User: An arginine near the end of a helix lies at the heart of this site on an Lrp/AsnC family transcriptional regulator from Actinomycetes. The binder is an antibody Fv.

Target: MITGYRAIVDPAKLGLGITAHIRLRTSHAQLEQALALASRTPDITAIRRVTGEDCLLCDVHCSDARRLETIIDSLARFGPVTTALVLHDYSARALTPAPE

Starting design: VH: QVQLVQSGAEVKKPGASVKVSCKAFGYTLTNSSIHWVRQAPGQGLEWVGWINPDYGNTRYAQKFQGRVTMTRDTSISTAYMELSRLRSDDTAVYYCARESKGENFYFDSWGQGTMVTVSS VL: DIQMTQSPSSVSASVGDRVTIACQASQYIDNQLNWYQQRPGKAPQLLIYAASNLQSGVPSRFSGSGSGTDFTLTINSLQPEDFATYYCQQDYDSPFTFGGGTKLEIK

The two are predicted to dock like this:
């Protein structure tokens, strides 16, 4: 049921003024390197393998646009990257059990 | 067993273009990125850029942006670097190098180098 | 861009000597620092990756250390084949820049 606990922290209070989502399309042959890079990038706080083409979705919290560019460029080595800059986060809803 | 074999030396005049080839042996070209590094006579190593041979996407050092084009032909396991509008300070040995696998990104195999001489 | 500063630019030493080469990054690069050896007229060859890991086939007289911004290559008991130029290189961020090189010459 409960898998863990953590504080909800405003990234801006940590000097992390940029929030972004990066979608990386990568081949099966390069997926392990892409995951290794993403996993050791401290600004990447979540990594998801998503449906569709072979894709990783990376949640990024970083200090500034130059740092974001660095992260994008590093991931782009493994395939095409699409970046969405988060302007506002409207999250904060309770989980709803699936209908029976 | 991995080997990268580059095309032969070239002499060019200023304003011309050069295309250097890098043929891969002993591994599947599309499994790793290929980097290009140059070295002017008596100078150090300078990173030019990379190509992902699977998707064909590239990244170039700012200094070369607009003059370099990296391509590949996976059917013959060959990567290419073309440098246009050559100047005398482009005289250098140009190396291709394979990026390592796994969690590390060092260059684990290098071509023998291609000397490009630009003189009037 | 991350600038890599090597020192010294050259060093004269004798067979059997111990030599230390320094490399400093202009920003934090964790342990993502590689060392290459280049003999005259040859392509560079990897010696050490991730700051301290010896590549297969490299003699144990080579060692690397450091993290963050300050890194060191050490060659114990120099051999005649070790007289070459050595380059550090970061693979932390594009462009993947090299140090200026350290030429190791026989005294």
């Amino acid at each position: 049921m409960i898998t863990g606990y953590r504080a909800i922290v405003d990234p801006a209070k940590l000097g992390l003024g940029i929030t972004a989502h990066i979608r990386l399309r990568t081949s099966h042959a390069q997926l392990e390197q892409a995951l290794a890079l993403a996993s050791r990038t401290p600004d990447i706080t979540a990594i998801r393998r998503v449906t569709g083409e072979d894709c990783l979705l990376c949640d990024v919290h970083c200090s500034d646009a130059r740092r974001l560019e660095t992260i994008i460029d590093s991931l782009a080595r493994f395939g095409p990257v699409t970046t969405a800059l988060v302007l506002h986060d409207y999250s904060a809803r309770a989980l709803t059990p699936a209908p029976e | 067993q991995v080997q990268l074999v580059q095309s032969g030396a070239e002499v060019k005049k200023p304003g011309a273009s050069v295309k250097v080839s890098c043929k891969a042996f002993g591994y599947t070209l599309t499994n790793s990125s290929i980097h290009w590094v140059r070295q002017a006579p008596g100078q150090g190593l300078e990173w030019v850029g990379w190509i992902n041979p699977d998707y064909g996407n590239t990244r170039y050092a700012q200094k070369f942006q607009g003059r370099v084009t990296m391509t590949r032909d996976t059917s013959i396991s060959t990567a290419y670097m073309e440098l246009s509008r050559l100047r005398s300070d482009d005289t250098a040995v140009y190396y291709c190098a394979r990026e390592s696998k796994g969690e590390n990104f060092y260059f684990d195999s290098w071509g023998q180098g291609t000397m490009v001489t630009v003189s009037s | 861009d991350i600038q890599m500063t090597q020192s010294p630019s050259s060093v004269s030493a004798s067979v059997g000597d111990r030599v230390t080469i320094a490399c400093q990054a202009s920003q934090y690069i964790d342990n993502q620092l590689n060392w290459y050896q280049q003999r005259p007229g040859k392509a560079p060859q990897l010696l050490i990756y991730a700051a301290s890991n010896l590549q297969s086939g490299v003699p144990s007289r080579f060692s690397g250390s450091g993290s963050g911004t300050d890194f060191t290559l050490t060659i114990n008991s120099l051999q005649p084949e070790d007289f070459a130029t050595y380059y550090c290189q970061q693979d932390y961020d594009s462009p993947f820049t090299f140090g200026g090189g350290t030429k190791l010459e026989i005294k």

How do they meet?

Expert: That arginine, R77, touches both antibody chains. Heavy CDR2 reaches the target loops around S27 and P80, while heavy CDR3 lies along the helix carrying Q33 and R40. Binder residues take H: or L: and are numbered sequentially along each chain; target residues have no prefix. Every structure here, and every gain, loss or tie, is computed rather than measured.

User: H:N52 hydrogen-bonds to Q30 and the R77 backbone. Rate H:N52S for its effect on binding.

Expert: Very harmful, the predictions say. Serine cannot be placed reliably, but it is probably too short to bridge both partners.

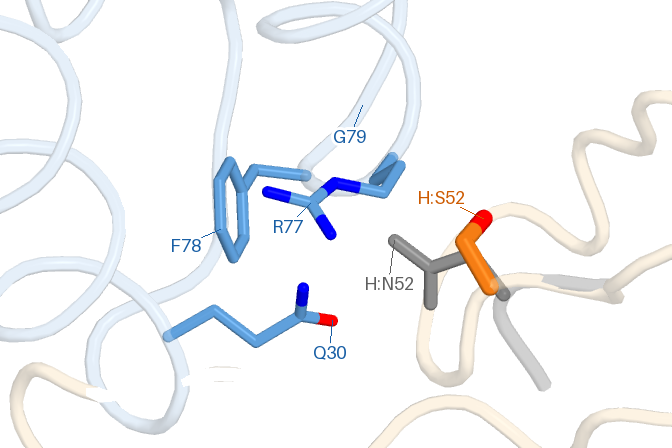
H:N52S beside Q30 and R77, with the old side chain gray, the new one orange and target residues blue. The close-ups each come from a single predicted structure, whose polar contacts are dashed; the text counts only contacts that most of the models share.

User: H:N57 hydrogen-bonds to the A76 backbone. Tell me whether H:N57Q affects binding.

Expert: It seems to: predicted binding weakens. Glutamine's position is uncertain, though its extra length may spoil that bond.

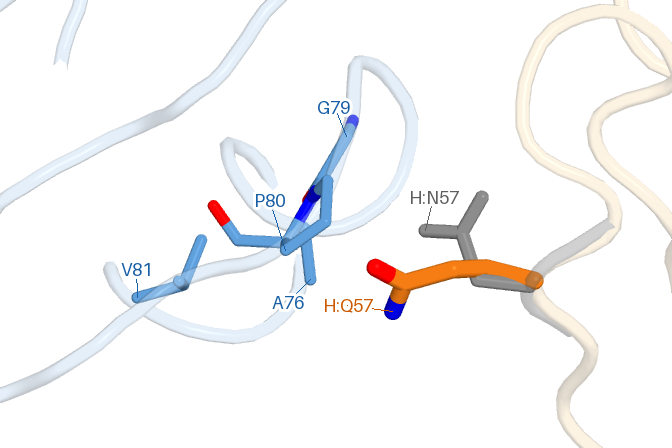
H:N57Q near A76, G79 and P80.

User: The H:G102 backbone hydrogen-bonds to Q33. Does H:N52S+H:G102N, which also alters the bridge between Q30 and R77, leave affinity intact?

Expert: No, predicted affinity drops sharply. Neither new residue has a dependable position. H:N52S alone could explain the loss, so the effect of H:G102N is unclear.

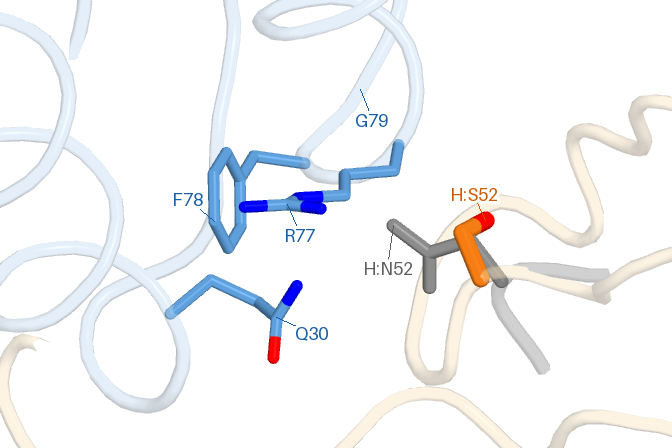
H:N52S near Q30, R77 and F78.

User: H:E99 and L:F96 both rest against R77, the glutamate forming a salt bridge. Rate H:E99L+L:F96E.

Expert: Very beneficial, by prediction, and this candidate becomes the best design so far. H:L99 packs against F78, while L:E96 takes over the R77 salt bridge. The light chain also gains a hydrogen bond from L:Q32 to R40, a salt bridge from L:D93 to R67 and contact between L:S94 and D73. Moving the charge plausibly satisfies R77 while giving F78 a nonpolar neighbour, but neither swap can be credited alone.

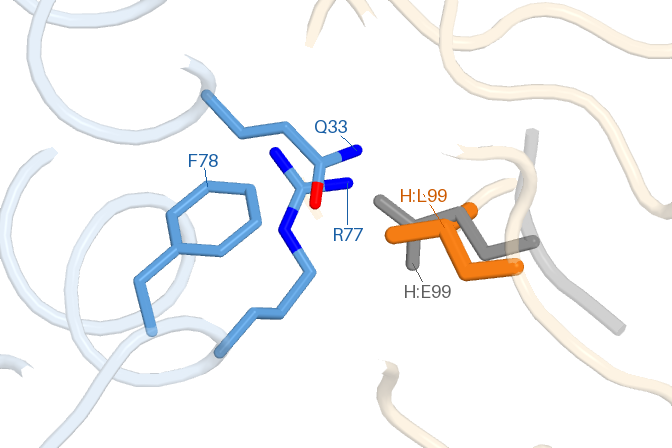
H:E99L near Q33, R77 and F78.

User: H:N31 touches A29, and H:D54 hydrogen-bonds to S27. Tell me whether H:N31D+H:D54E affects binding.

Expert: It seems to: predicted binding improves, so both swaps join the best design so far. H:D31 still touches A29, and H:E54 rests on S27 without the hydrogen bond. H:G102 loses its bond to Q33, and H:E103 now sits near the similarly charged E32. These contacts don't explain the gain.

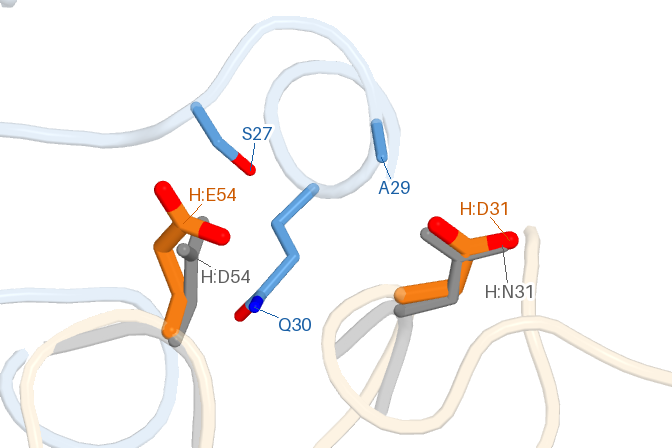
H:N31D+H:D54E near S27, A29 and Q30.

User: H:F105, in CDR3, nestles among Q33, L37, R40 and F78. Does H:F105D leave affinity intact?

Expert: No, computed affinity drops. Aspartate forms salt bridges with R40 and R77, but these apparently cannot replace a ring against the nonpolar L37 and F78.

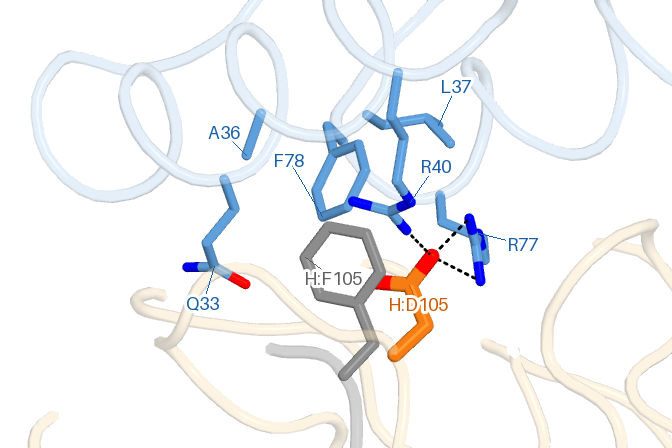
H:F105D among L37, R40, R77 and F78.

User: H:Y55 covers R25, T26, G79 and P80 and hydrogen-bonds to the T26 and S27 backbones. H:N57 bonds to A76. Rate H:Y55P+H:N57G.

Expert: Most likely harmful, as modelled. Proline reaches only P80, glycine makes no lasting contact, and H:E54 leaves S27. The smaller residues probably give up too much packing and backbone bonding.

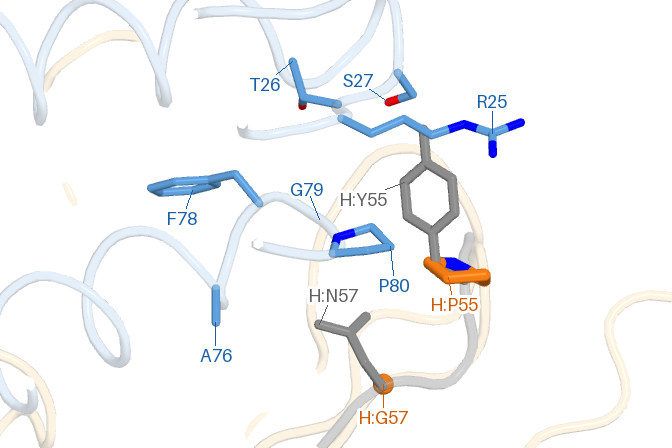
H:Y55P+H:N57G near T26, S27, A76 and P80.

User: H:E103 touches A36, lies near E32 and bonds to R40 through its backbone. Tell me whether H:E103D affects binding.

Expert: It doesn't appear to in the predictions. Aspartate keeps the same contacts and the same charge near E32, which may explain the tie. Tied candidates are not carried forward.

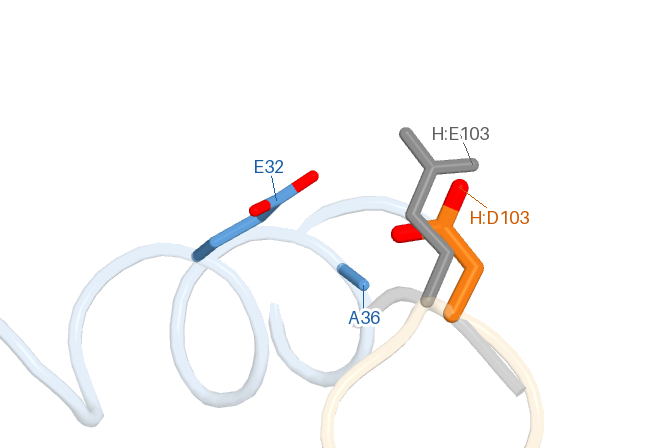
H:E103D beside E32 and A36.

User: H:S32, in CDR1, only grazes Q30 and Q33. Does H:S32N leave affinity intact?

Expert: Yes, predicted affinity holds. Asparagine just brushes Q30, so neither residue seems to contribute much here.

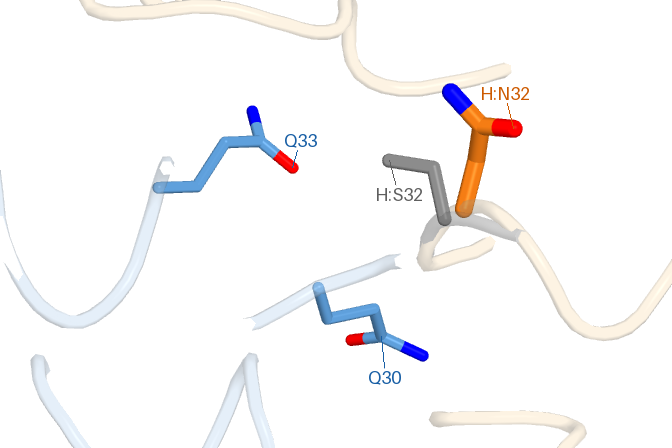
H:S32N beside Q30 and Q33.

User: H:Y55 spans the target loops, while L:S94 touches D73 and S74, its backbone bonding to S74. Rate H:Y55V+L:S94Y.

Expert: Harmful, the predictions suggest. L:Y94 spreads over T70, D73, S74 and R77 but loses the S74 bond, and H:V55 keeps only P80. Losing the tyrosine's hold on the loops is a plausible cause, though the swaps aren't separated.

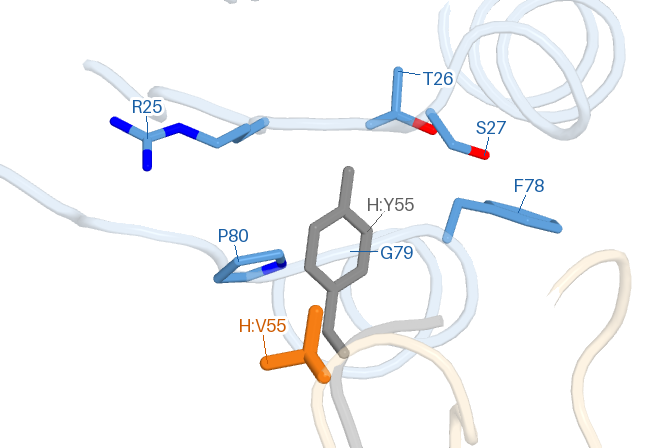
H:Y55V near R25, T26, S27 and P80.

User: H:K101 skims A29 and Q33, and L:S94 meets D73 and S74. Tell me whether H:K101V+L:S94I affects binding.

Expert: Apparently not: modelled binding is about the same. Valine skims Q33, and isoleucine keeps D73 but lets go of S74. Both side chains seem peripheral in this design.

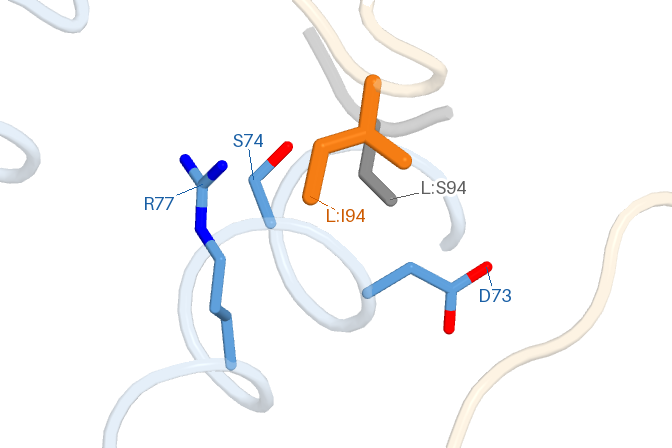
L:S94I near D73, S74 and R77.

User: Back to H:F105 and its seat among Q33, L37, R40 and F78. Does H:F105N leave affinity intact?

Expert: No, predicted affinity falls. Asparagine hydrogen-bonds to R40 but gives up the packing, again suggesting that a polar contact cannot stand in for the ring.

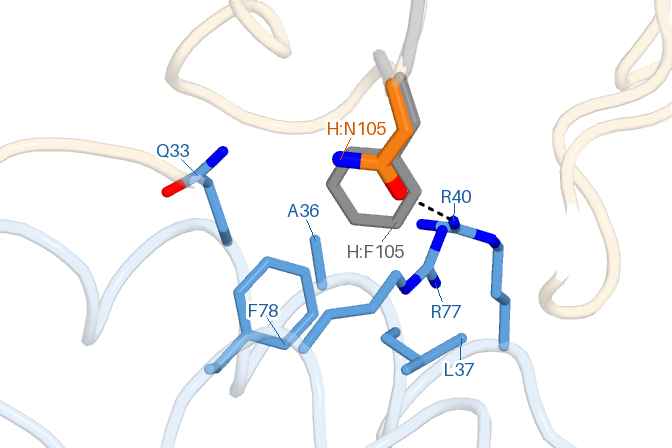
H:F105N among Q33, L37, R40 and F78.

User: H:D31 touches A29, and L:S94 touches D73 and S74. Rate H:D31N+L:S94A.

Expert: Neutral, most likely, as computed. Those contacts persist, including the bond to S74, which needs no serine hydroxyl. The tie hints that the charge on H:D31 isn't essential.

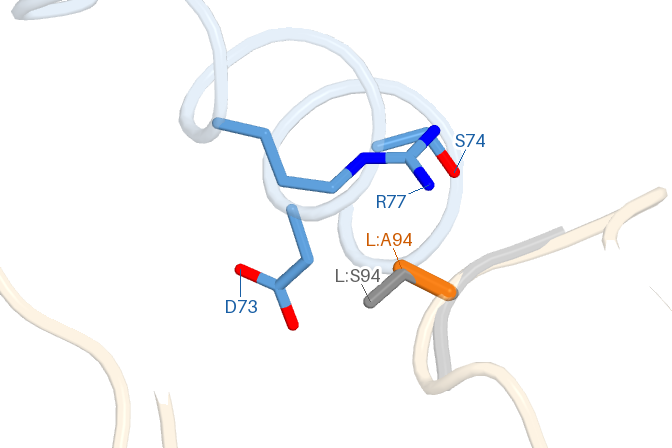
L:S94A near D73, S74 and R77.

User: L:D93 forms a salt bridge with R67 and touches T70. Tell me whether L:D93E affects binding.

Expert: It isn't predicted to. Glutamate keeps T70 and loses the salt bridge, so that bridge probably adds little.

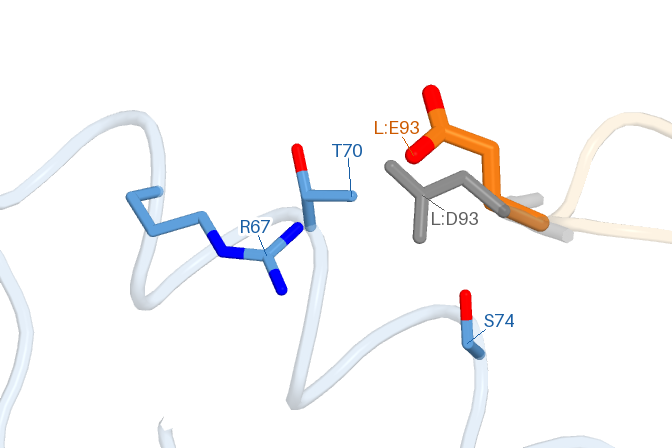
L:D93E near R67, T70 and S74.

User: Does H:F105H, replacing the ring against Q33, L37, R40 and F78, leave affinity intact?

Expert: Yes, computed affinity is intact. Histidine still lies against Q33, L37 and F78, and hydrogen-bonds to R40 and the Q33 backbone. A flat ring of similar size seems to suffice.

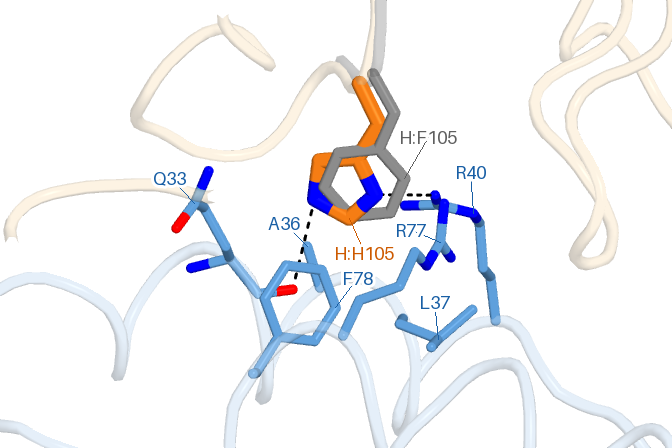
H:F105H among Q33, L37, R40 and F78.

User: H:W50 leans on A76 and R77, and H:F105 on the patch around L37 and F78. Rate H:W50Y+H:F105G.

Expert: Very harmful, by prediction. Tyrosine keeps R77 but not A76, and glycine hardly reaches R40. Removing the H:F105 ring probably leaves a gap, and the smaller H:Y50 may add to the loss.

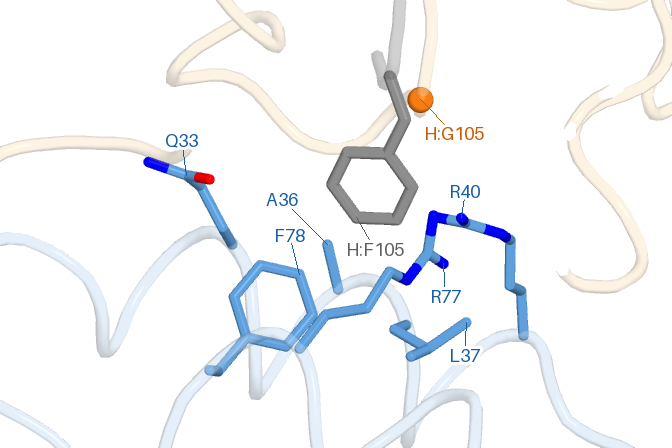
H:F105G among Q33, L37, R40 and F78.

User: H:S33, in CDR1, makes only glancing contact with R77. Tell me whether H:S33P affects binding.

Expert: It seems to: predicted binding improves, making this candidate the best design so far. Proline packs against R77 and F78. New hydrogen bonds join H:K101 to the A29 backbone and the L:D91 backbone to R40. The nonpolar ring probably fills spare room and may steady its loop.

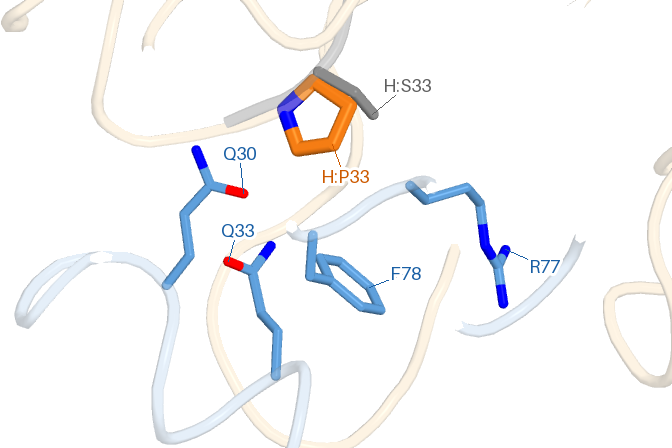
H:S33P near Q30, Q33, R77 and F78.

User: H:F105 meets Q33, L37, R40 and F78, and the L:S94 backbone bonds to S74. Does H:F105W+L:S94A leave affinity intact?

Expert: No, predicted affinity drops. Tryptophan keeps those contacts and adds A36, and alanine keeps its bond and touches D73, but L:D91 loses its hydrogen bond and salt bridge to R40. Since L:S94A is tolerated in an earlier pairing, the likelier cause is the bulkier ring disturbing R40.

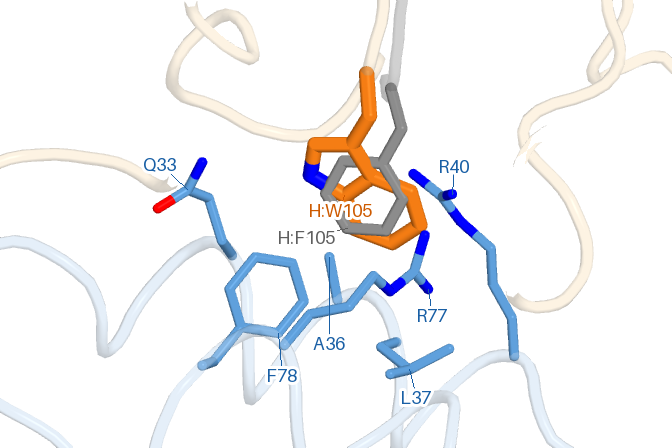
H:F105W among A36, L37, R40 and F78.

User: Which design comes out on top?

Expert: The one carrying H:N31D+H:S33P+H:D54E+H:E99L+L:F96E. It is predicted to bind far better than the start, and its interface is modelled with confidence.

Final design: VH: QVQLVQSGAEVKKPGASVKVSCKAFGYTLTDSPIHWVRQAPGQGLEWVGWINPEYGNTRYAQKFQGRVTMTRDTSISTAYMELSRLRSDDTAVYYCARLSKGENFYFDSWGQGTMVTVSS VL: DIQMTQSPSSVSASVGDRVTIACQASQYIDNQLNWYQQRPGKAPQLLIYAASNLQSGVPSRFSGSGSGTDFTLTINSLQPEDFATYYCQQDYDSPETFGGGTKLEIK

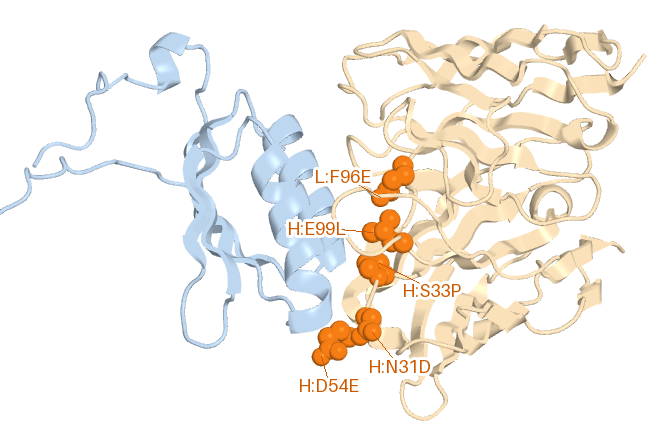
The whole final complex, with the target pale blue, the binder pale orange and side chains that differ from the start as orange spheres.

User: What does this target want from a binder?

Expert: The predictions favor nonpolar packing around R77 and F78, from H:P33, H:W50 and H:L99, with the acidic L:E96 meeting R77's charge. The leucine and glutamate are supported only as a pair. Against L37 and F78, they favor a medium-sized aromatic ring: H:F105, or histidine in its place. In heavy CDR2, they favor H:N52 and H:N57, whose amides reach the target backbone, and probably the broad, hydrogen-bonding H:Y55 across the loops. H:D31 and H:E54 help together, for unclear reasons.

There seems to be latitude at H:S32, H:K101, H:E103, L:D93 and L:S94. The changes to avoid are shortening H:N52, lengthening H:N57, shrinking H:Y55, and replacing H:F105 with a small residue or, probably, a larger ring. Even new salt bridges to the target's arginines are not predicted to make up for losing that ring's packing.